# Side-chain substitutions in an antibody Fv designed against an iron-only hydrogenase system regulator

The starting design was an antibody Fv that sat across a largely helical, acidic face of a bacterial iron-only hydrogenase system regulator. All structures and binding effects described here were predicted by computation, and none was measured.

Target: MEQDEMDSRVAVASIIVEEPDSVAELNDILHEYRDHIIGRMGLPYRERDIFIISVAMDGPQSVISAMTGKIGQLAGVSAKTAYSNV

Starting design: VH: QVQLVQSGAEVKKPGSSVKVSCKASGYTFTNYRMSWVRQAPGQGLEWIGGILVIYGIINYNAKFQGRVTITVDKSTTTAYMELSSLRSEDTAVYFCARRWYDKEERYKEVWGQGTTVTVSS VL: DIQMTQSPSSLSASVGDRVTITCKASQSIFAVLAWYQQKPGKAPKFLIYAARRLQSGVPDRFSGSGSGTDFTLTISSLQPEDFATYFCQQSYTSLRTFGQGTKLEIK

Structure prediction before any mutation:
């Protein structure tokens, strides 16, 4: 058995986009990891000119961390991940 | 000052391939998106595909996927777009564009001068 | 795919006029929209991103507005160098799409 397969997790990545033009780059990253994304929701908050994005994932923790790491390096984007216990 | 310089005009026969180059000058290699766009005579702009260079993430317009390959040579600061199985409707001016983030000036974007590709028998 | 539809396809105006060009998305793109200016035989020029943010060096007579599906480019006092074709582009999805263009001609 592969160690990564034994480490598979369910998680929610919470993403805040403060630079609207970074949304296109964010979507490109999410597209690359699409095989591990089970759902997503995006909400513009016009009063503060930000986007709020939640991404539900299922996959190896190394894959989830790689995606969120790339996202967090985008201009004006921050990400935090909550993992399930199962 | 940042400039993108593209390769020269090409005349091609149907069924052949073309590879257009786009060389950056006046700046060092940074995290950016390089895009390819074409414009048929008298027509609007059509997005072909793009690459987020630091991560190598490529997206193609599905109309072209299977016929288009986008690559970057970081050592020469040159991007390439290769279009295969050419048809007469591929006759267009092909542009490259570079978008990047400048902390002082936010997003910036520059375009190459265009490369005319003519496909005729 | 998100279709971008511009109105009008062309218009004639005089120097000093206020000009409005609209762009409509077939579904919400929030504010992830750019405007470009293109003169004959030239590459497009990046004017506005995120629906309303001017790129550095773009004159402040240009402005953008809108969100969701309906967007507007406004030129408050038309100058001779503003006669060109204008395109909107959405980049909310991986497939970027352009509007068909609006040709602005001297009256």

Binder residues are marked HC (heavy chain) or LC (light chain) and numbered sequentially along each chain; unmarked residues belong to the target.

Arginines paired with the target's carboxylates: HC Arg106 and LC Arg53 with Glu19, HC Arg99 with Asp21, HC Arg33 and LC Arg96 with Asp28, and LC Arg52 with Asp49. HC Tyr55 lay against Lys70, while LC Phe30 covered the strand residues Pro44 and Phe51. Each round was compared with the best design so far, the parent sequence.

## Round 1: HC Ile57 to Val, LC Val32 to Tyr, LC Ala50 to Arg

This variant was predicted to bind far worse and could not be placed reliably. In the parent sequence, HC Ile57 met Asp28, Ile29 and Glu32, while the small LC Val32 and LC Ala50 fitted against Val23 and Pro20, respectively. The two larger side chains may have crowded that surface.

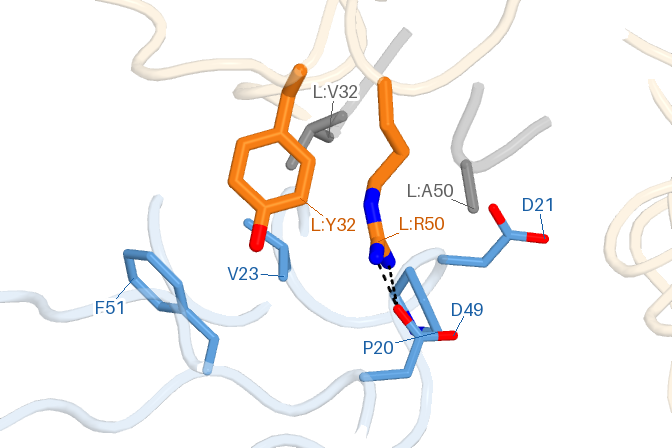
LC Val32 to Tyr and LC Ala50 to Arg near Pro20, Asp21 and Val23, with old side chains gray, new ones orange and target residues blue. Only one of the repeated predictions is pictured each time, with dashes for its possible hydrogen bonds; only those that persist from model to model count as bonds in the text.

## Round 2: HC Arg106 to His, HC Tyr107 to Trp, LC Arg96 to Tyr

Predicted binding was far better, and this became the parent sequence. In CDR-H3, HC Trp107 kept the tyrosine's contact with Asp21, exchanged a hydrogen bond to Ser22 for one to Glu19, and reached Ala75. HC Tyr32 also gained contacts with Glu25, Leu74 and Ala75. Both arginine salt bridges disappeared, leaving HC His106 unengaged and LC Tyr96 grazing Glu25. The broader indole may have outweighed those losses, although no substitution was tested alone.

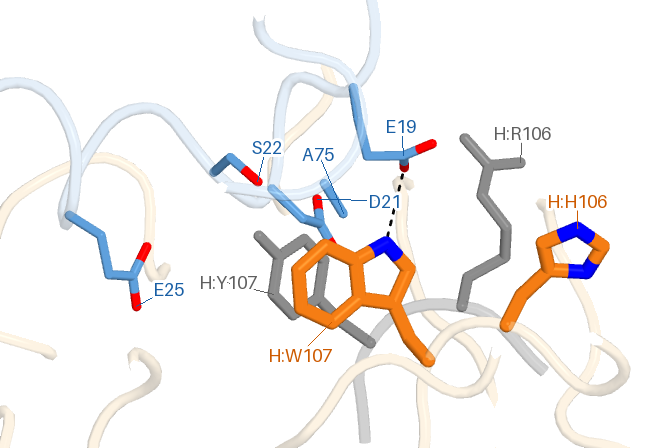
HC Tyr107 to Trp and HC Arg106 to His near Glu19, Asp21 and Ala75.

## Round 3: HC Gly56 to Asp

Predicted binding was essentially unchanged, and the substitution was not kept. Neither residue at this CDR-H2 position made a lasting contact, which probably explained why the added charge was tolerated.

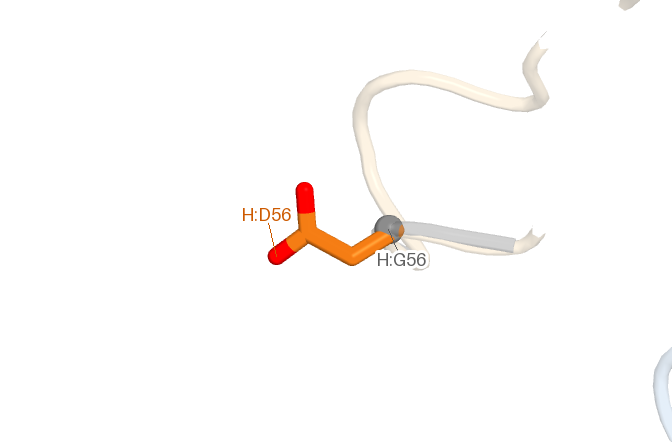
HC Gly56 to Asp, with no target residue near enough to draw.

## Round 4: HC Tyr32 to Met, HC Tyr55 to Asp, HC Ile57 to Lys

The combination was predicted to bind worse. HC Met32 in CDR-H1 and HC Lys57 in CDR-H2 lost their predecessors' contacts. HC Asp55 formed a salt bridge with Lys70, but gave up the ring's packing and its hydrogen bond to Gln73, and lay near Glu32, which probably repelled it.

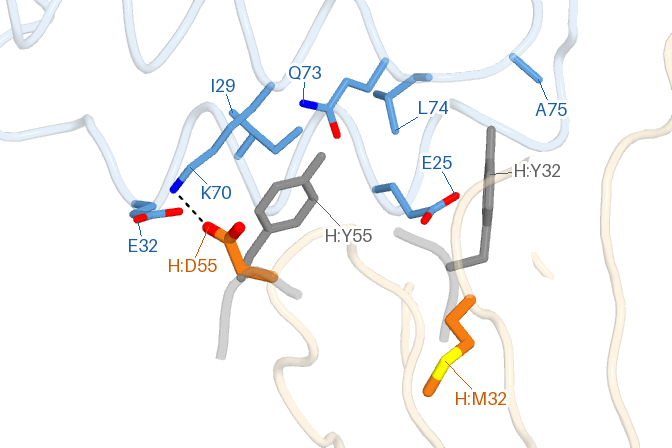
HC Tyr55 to Asp and HC Tyr32 to Met near Glu25, Glu32 and Lys70.

## Round 5: HC Tyr32 to Phe, LC Phe30 to Met, LC Ala50 to Val

Modelled binding was worse. Lacking the hydroxyl, HC Phe32 lost hydrogen bonds to Ser22 and the Ala75 backbone, along with its packing. LC Met30 still covered Pro44 and Phe51, and LC Val50 reached Pro20, but the separate effects could not be resolved.

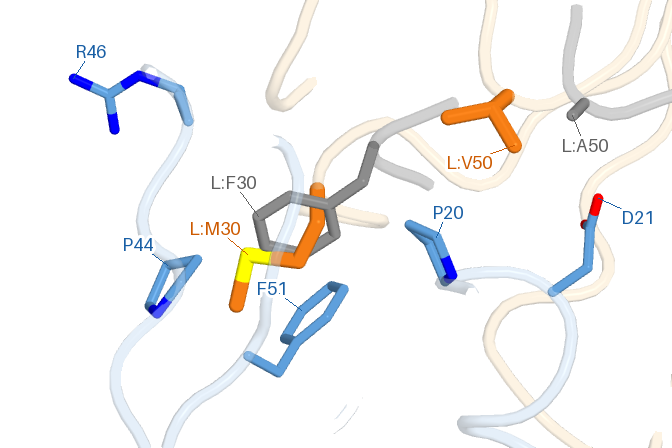
LC Phe30 to Met and LC Ala50 to Val near Pro20, Pro44 and Phe51.

## Round 6: HC Tyr32 to Thr, HC Arg33 to Ile, LC Tyr92 to His

The prediction was for far worse binding, with no dependable model of the complex. The substitutions removed a CDR-H1 ring lying against Glu25 and Leu74, a charge paired with Asp28, and a CDR-L3 tyrosine covering Val23 and Phe51. Weakening both chains at once may have been too costly.

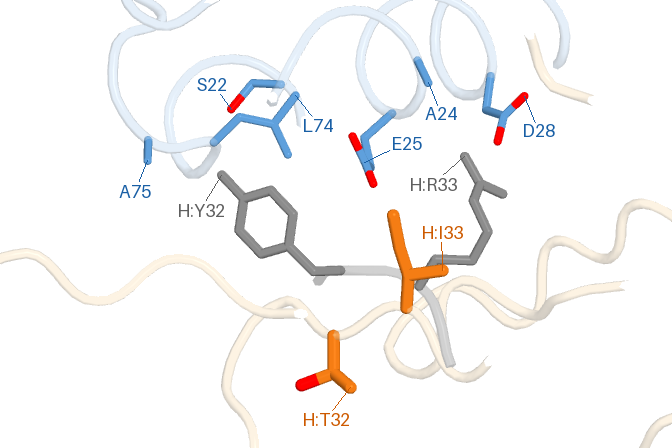
HC Tyr32 to Thr and HC Arg33 to Ile, overlaid on the parent pose near Glu25, Asp28 and Leu74.

## Round 7: HC Leu52 to Phe

This variant was predicted to bind about as well as the parent sequence, which was retained. The CDR-H2 ring stayed against Glu25 and traded Asp28 for Ile29 and Leu74. Neighbouring hydrogen bonds to the Lys70 and Gln73 backbones were lost, perhaps cancelling the hydrophobic gain.

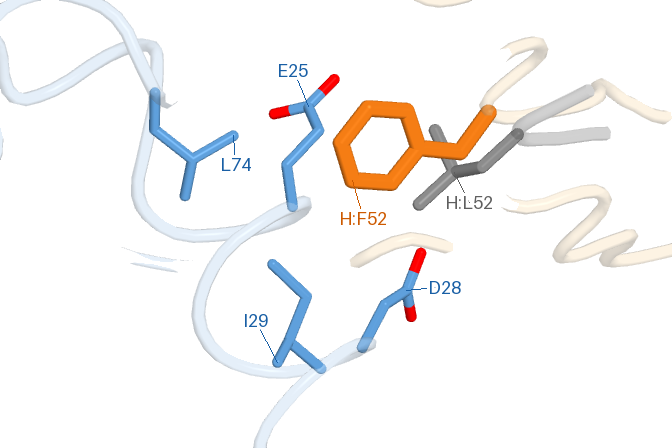
HC Leu52 to Phe near Glu25, Asp28, Ile29 and Leu74.

## Round 8: LC Ala31 to Ile

Better binding was predicted, and the substitution was carried forward. Alanine at this CDR-L1 position had no stable contact, whereas isoleucine reached Pro20 and Asp49, and adjacent LC Phe30 gained Tyr45. The larger nonpolar side chain apparently filled unused space.

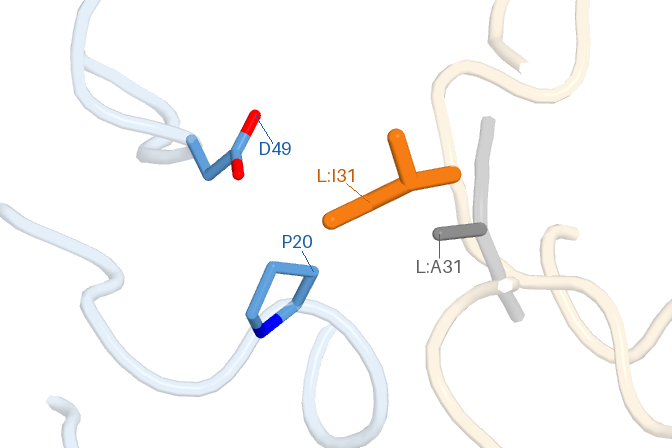
LC Ala31 to Ile beside Pro20 and Asp49.

## Round 9: LC Phe30 to Asn

The asparagine variant was predicted to bind worse. The CDR-L1 phenylalanine had spanned Pro20, Pro44, Tyr45, Arg46, Asp49 and Phe51, of which asparagine retained only Phe51. A short polar amide seemed a poor match for this broad patch, rich in rings.

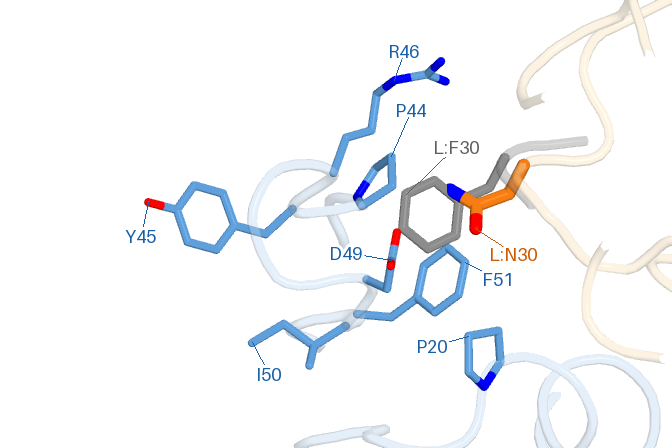
LC Phe30 to Asn near Pro44, Tyr45, Arg46 and Phe51.

## Round 10: HC Trp107 to Tyr, LC Ile31 to Gln, LC Ser91 to Thr

Together these worsened predicted binding. LC Gln31 and LC Thr91 added hydrogen bonds to Asp49 and Asp21, respectively, but HC Tyr107 lost Glu19 and Ala75, and HC Tyr32 withdrew from Glu25, Leu74 and Ala75. The new polar contacts apparently did not compensate.

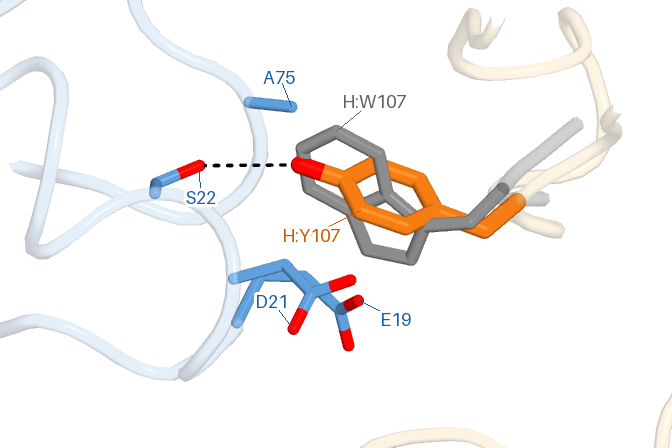
HC Trp107 to Tyr near Glu19, Asp21 and Ala75.

## Round 11: HC Arg99 to Tyr, HC Tyr101 to Ile, LC Ala50 to Asn

Computed binding was far worse, and the binder's placement was uncertain. CDR-H3 lost a positive charge near Asp21 and a ring that had rested on Glu19 and Ala75, while CDR-L2 gained bulk where its backbone had bonded to Asp21. Any of these could have contributed.

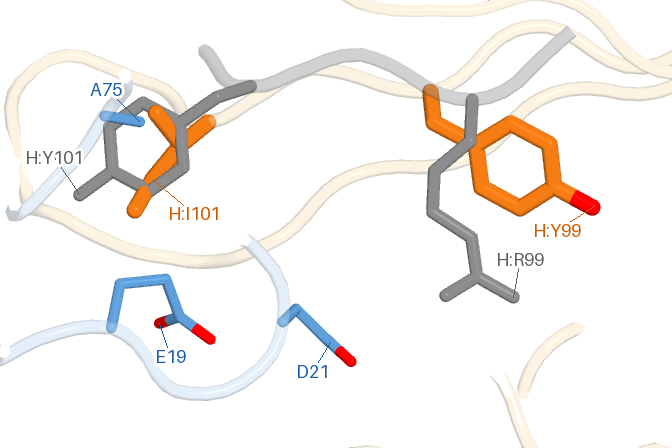
HC Tyr101 to Ile and HC Arg99 to Tyr, with Glu19, Asp21 and Ala75.

## Round 12: HC Leu52 to His, LC Arg52 to His, LC Ser94 to Val

This set was predicted to bind worse. HC His52 preserved contact with Glu25, but LC His52 reduced the Asp49 salt bridge to a hydrogen bond. In CDR-L3, LC Val94 merely rested against Ala24 and Asp28, where serine had hydrogen-bonded to both. Poorer pairing of the two carboxylates was a plausible cause, although HC Tyr32 also lost contacts.

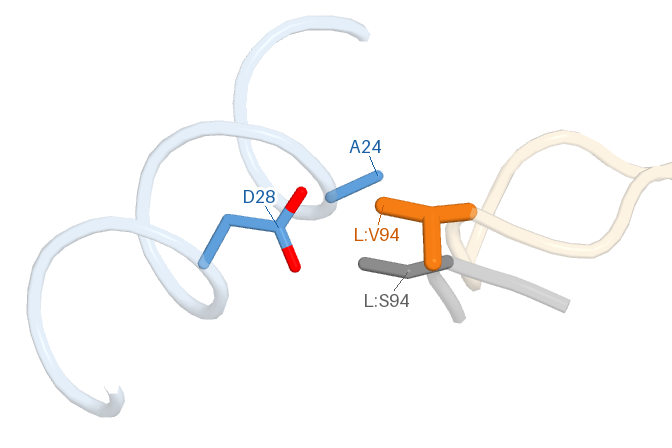
LC Ser94 to Val beside Ala24 and Asp28.

## Round 13: HC Ile57 to Arg, LC Arg52 to Tyr, LC Tyr92 to Lys, LC Thr93 to Tyr

Far worse binding was predicted, and no trustworthy pose emerged. LC Thr93 had only brushed Ala24, but the other substitutions removed the Asp49 salt bridge and put long charged chains at two packing positions. Lysine seemed particularly ill suited to the nonpolar Val23 and Phe51.

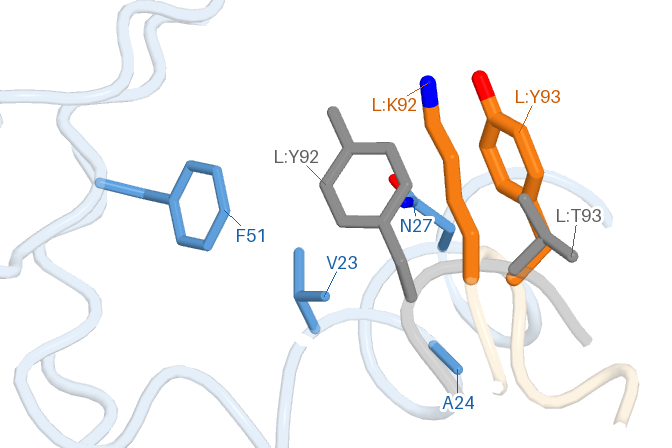
LC Tyr92 to Lys and LC Thr93 to Tyr, overlaid on the parent pose near Val23, Ala24 and Phe51.

## Round 14: HC Asn31 to Ile, HC Trp107 to Ser, LC Arg53 to Asn

The variant was expected to bind far worse. HC Ser107 hydrogen-bonded to Glu19 and Asp21 but supplied none of the indole's packing, and LC Asn53 lost the Glu19 salt bridge. HC Ile31 settled against Gln73. As in round 10, hydrogen bonds appeared unable to replace a large aromatic surface.

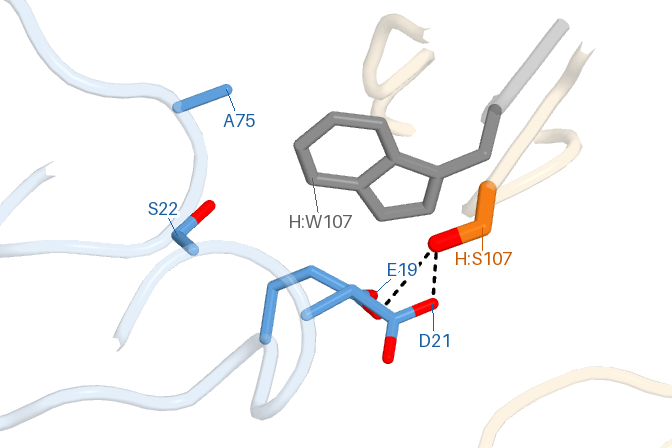
HC Trp107 to Ser near Glu19, Asp21 and Ala75.

## Round 15: HC Leu52 to Phe, HC Tyr55 to His, LC Arg53 to Tyr, LC Ser91 to Thr

This variant was predicted to bind better and became the parent sequence. In CDR-H2, HC His55 left Ile29 but kept Lys70 and Gln73 and added a hydrogen bond to Glu25, while HC Phe52 extended to Ala24. LC Tyr53 exchanged the Glu19 salt bridge for a hydrogen bond to Asp49, and HC His106 bonded to Glu19 instead. LC Thr91 remained marginal.

The redistributed hydrogen bonds may have suited the carboxylates, but no single substitution could be credited; HC Phe52 alone had been neutral in round 7. HC Tyr32 lost its Glu25, Leu74 and Ala75 contacts here too, suggesting that they were dispensable.

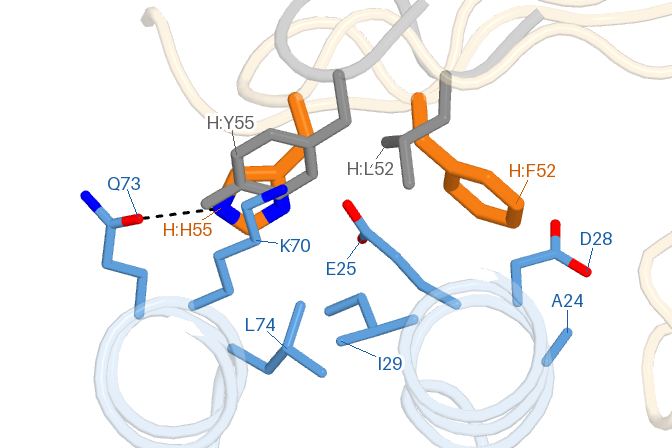
HC Tyr55 to His and HC Leu52 to Phe near Ala24, Glu25, Lys70 and Gln73.

## Round 16: HC Trp107 to Tyr, LC Tyr49 to Arg, LC Thr93 to Leu, LC Ser94 to Trp

Predicted binding became far worse. The framework residue LC Arg49 gained salt bridges to Glu19 and Asp21, and LC Leu93 reached Asn27. However, HC Tyr107 lost Ala75 and bonded to Ser22 in place of Glu19, and LC Trp94 forfeited the hydrogen bond to Asp28. These mixed changes did not fully explain so large a decline.

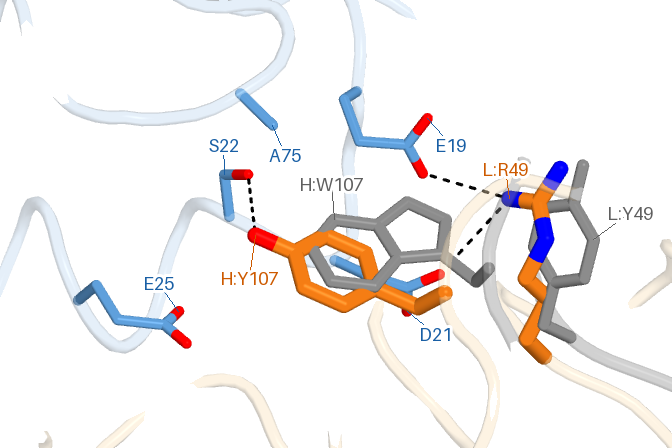
HC Trp107 to Tyr and LC Tyr49 to Arg near Glu19, Asp21 and Ser22.

## Round 17: HC Arg99 to Trp, LC Phe30 to Glu, LC Ile31 to Arg

This combination was predicted to bind far worse and gave no reliable complex. It removed the CDR-H3 salt bridge to Asp21 and placed charges at two CDR-L1 positions that had packed around Pro20 and Arg46, where burying them was probably costly.

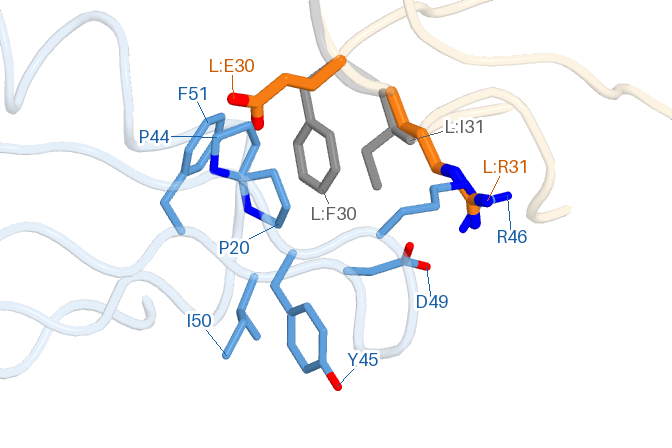
LC Phe30 to Glu and LC Ile31 to Arg, overlaid on the parent pose near Pro20, Arg46 and Phe51.

## The resulting design and the target's preferences

The best design came from round 15 and was predicted to bind far better than the start, with a confidently modelled interface. It carried HC Phe52, HC His55, HC His106, HC Trp107, LC Ile31, LC Tyr53, LC Thr91 and LC Tyr96.

Final design: VH: QVQLVQSGAEVKKPGSSVKVSCKASGYTFTNYRMSWVRQAPGQGLEWIGGIFVIHGIINYNAKFQGRVTITVDKSTTTAYMELSSLRSEDTAVYFCARRWYDKEEHWKEVWGQGTTVTVSS VL: DIQMTQSPSSLSASVGDRVTITCKASQSIFIVLAWYQQKPGKAPKFLIYAARYLQSGVPDRFSGSGSGTDFTLTISSLQPEDFATYFCQQTYTSLYTFGQGTKLEIK

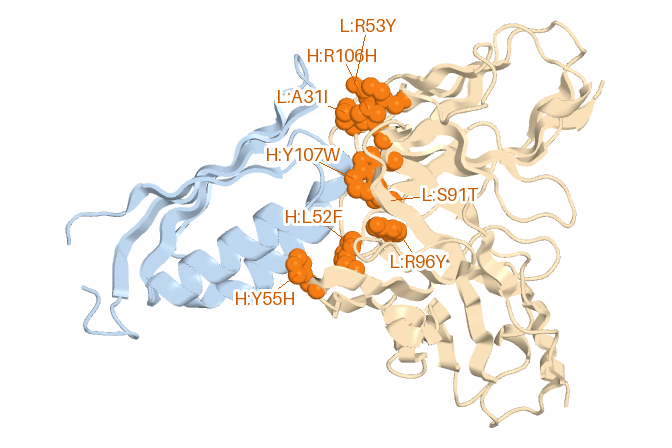
The final complex, with the target pale blue, the binder pale orange and substituted side chains as orange spheres.

The predictions favored broad packing in two regions. The clearest evidence, from single substitutions, supported aromatic LC Phe30 and nonpolar LC Ile31 over Pro20 and the Pro44 to Phe51 segment, with LC Tyr92 lying alongside. In the second region, HC Trp107 and HC Tyr101 covered Glu19 and Ala75 while hydrogen-bonding to Glu19. Every variant that replaced the tryptophan fared worse, though always with other substitutions present.

Around these regions, the favored design gave the target's carboxylates well-placed partners: HC Arg99 for Asp21, LC Arg52 and LC Tyr53 for Asp49, HC His55 for Glu25, and the small hydroxyl of LC Ser94 for Asp28. Extra salt bridges did not ensure better predicted binding, despite the acidic surface. Largely on the evidence of combined substitutions, the predictions disfavored shrinking the central aromatics, enlarging LC Ala50 or LC Ser94, and introducing charge in place of HC Ile57, LC Phe30, LC Ile31 or LC Tyr92.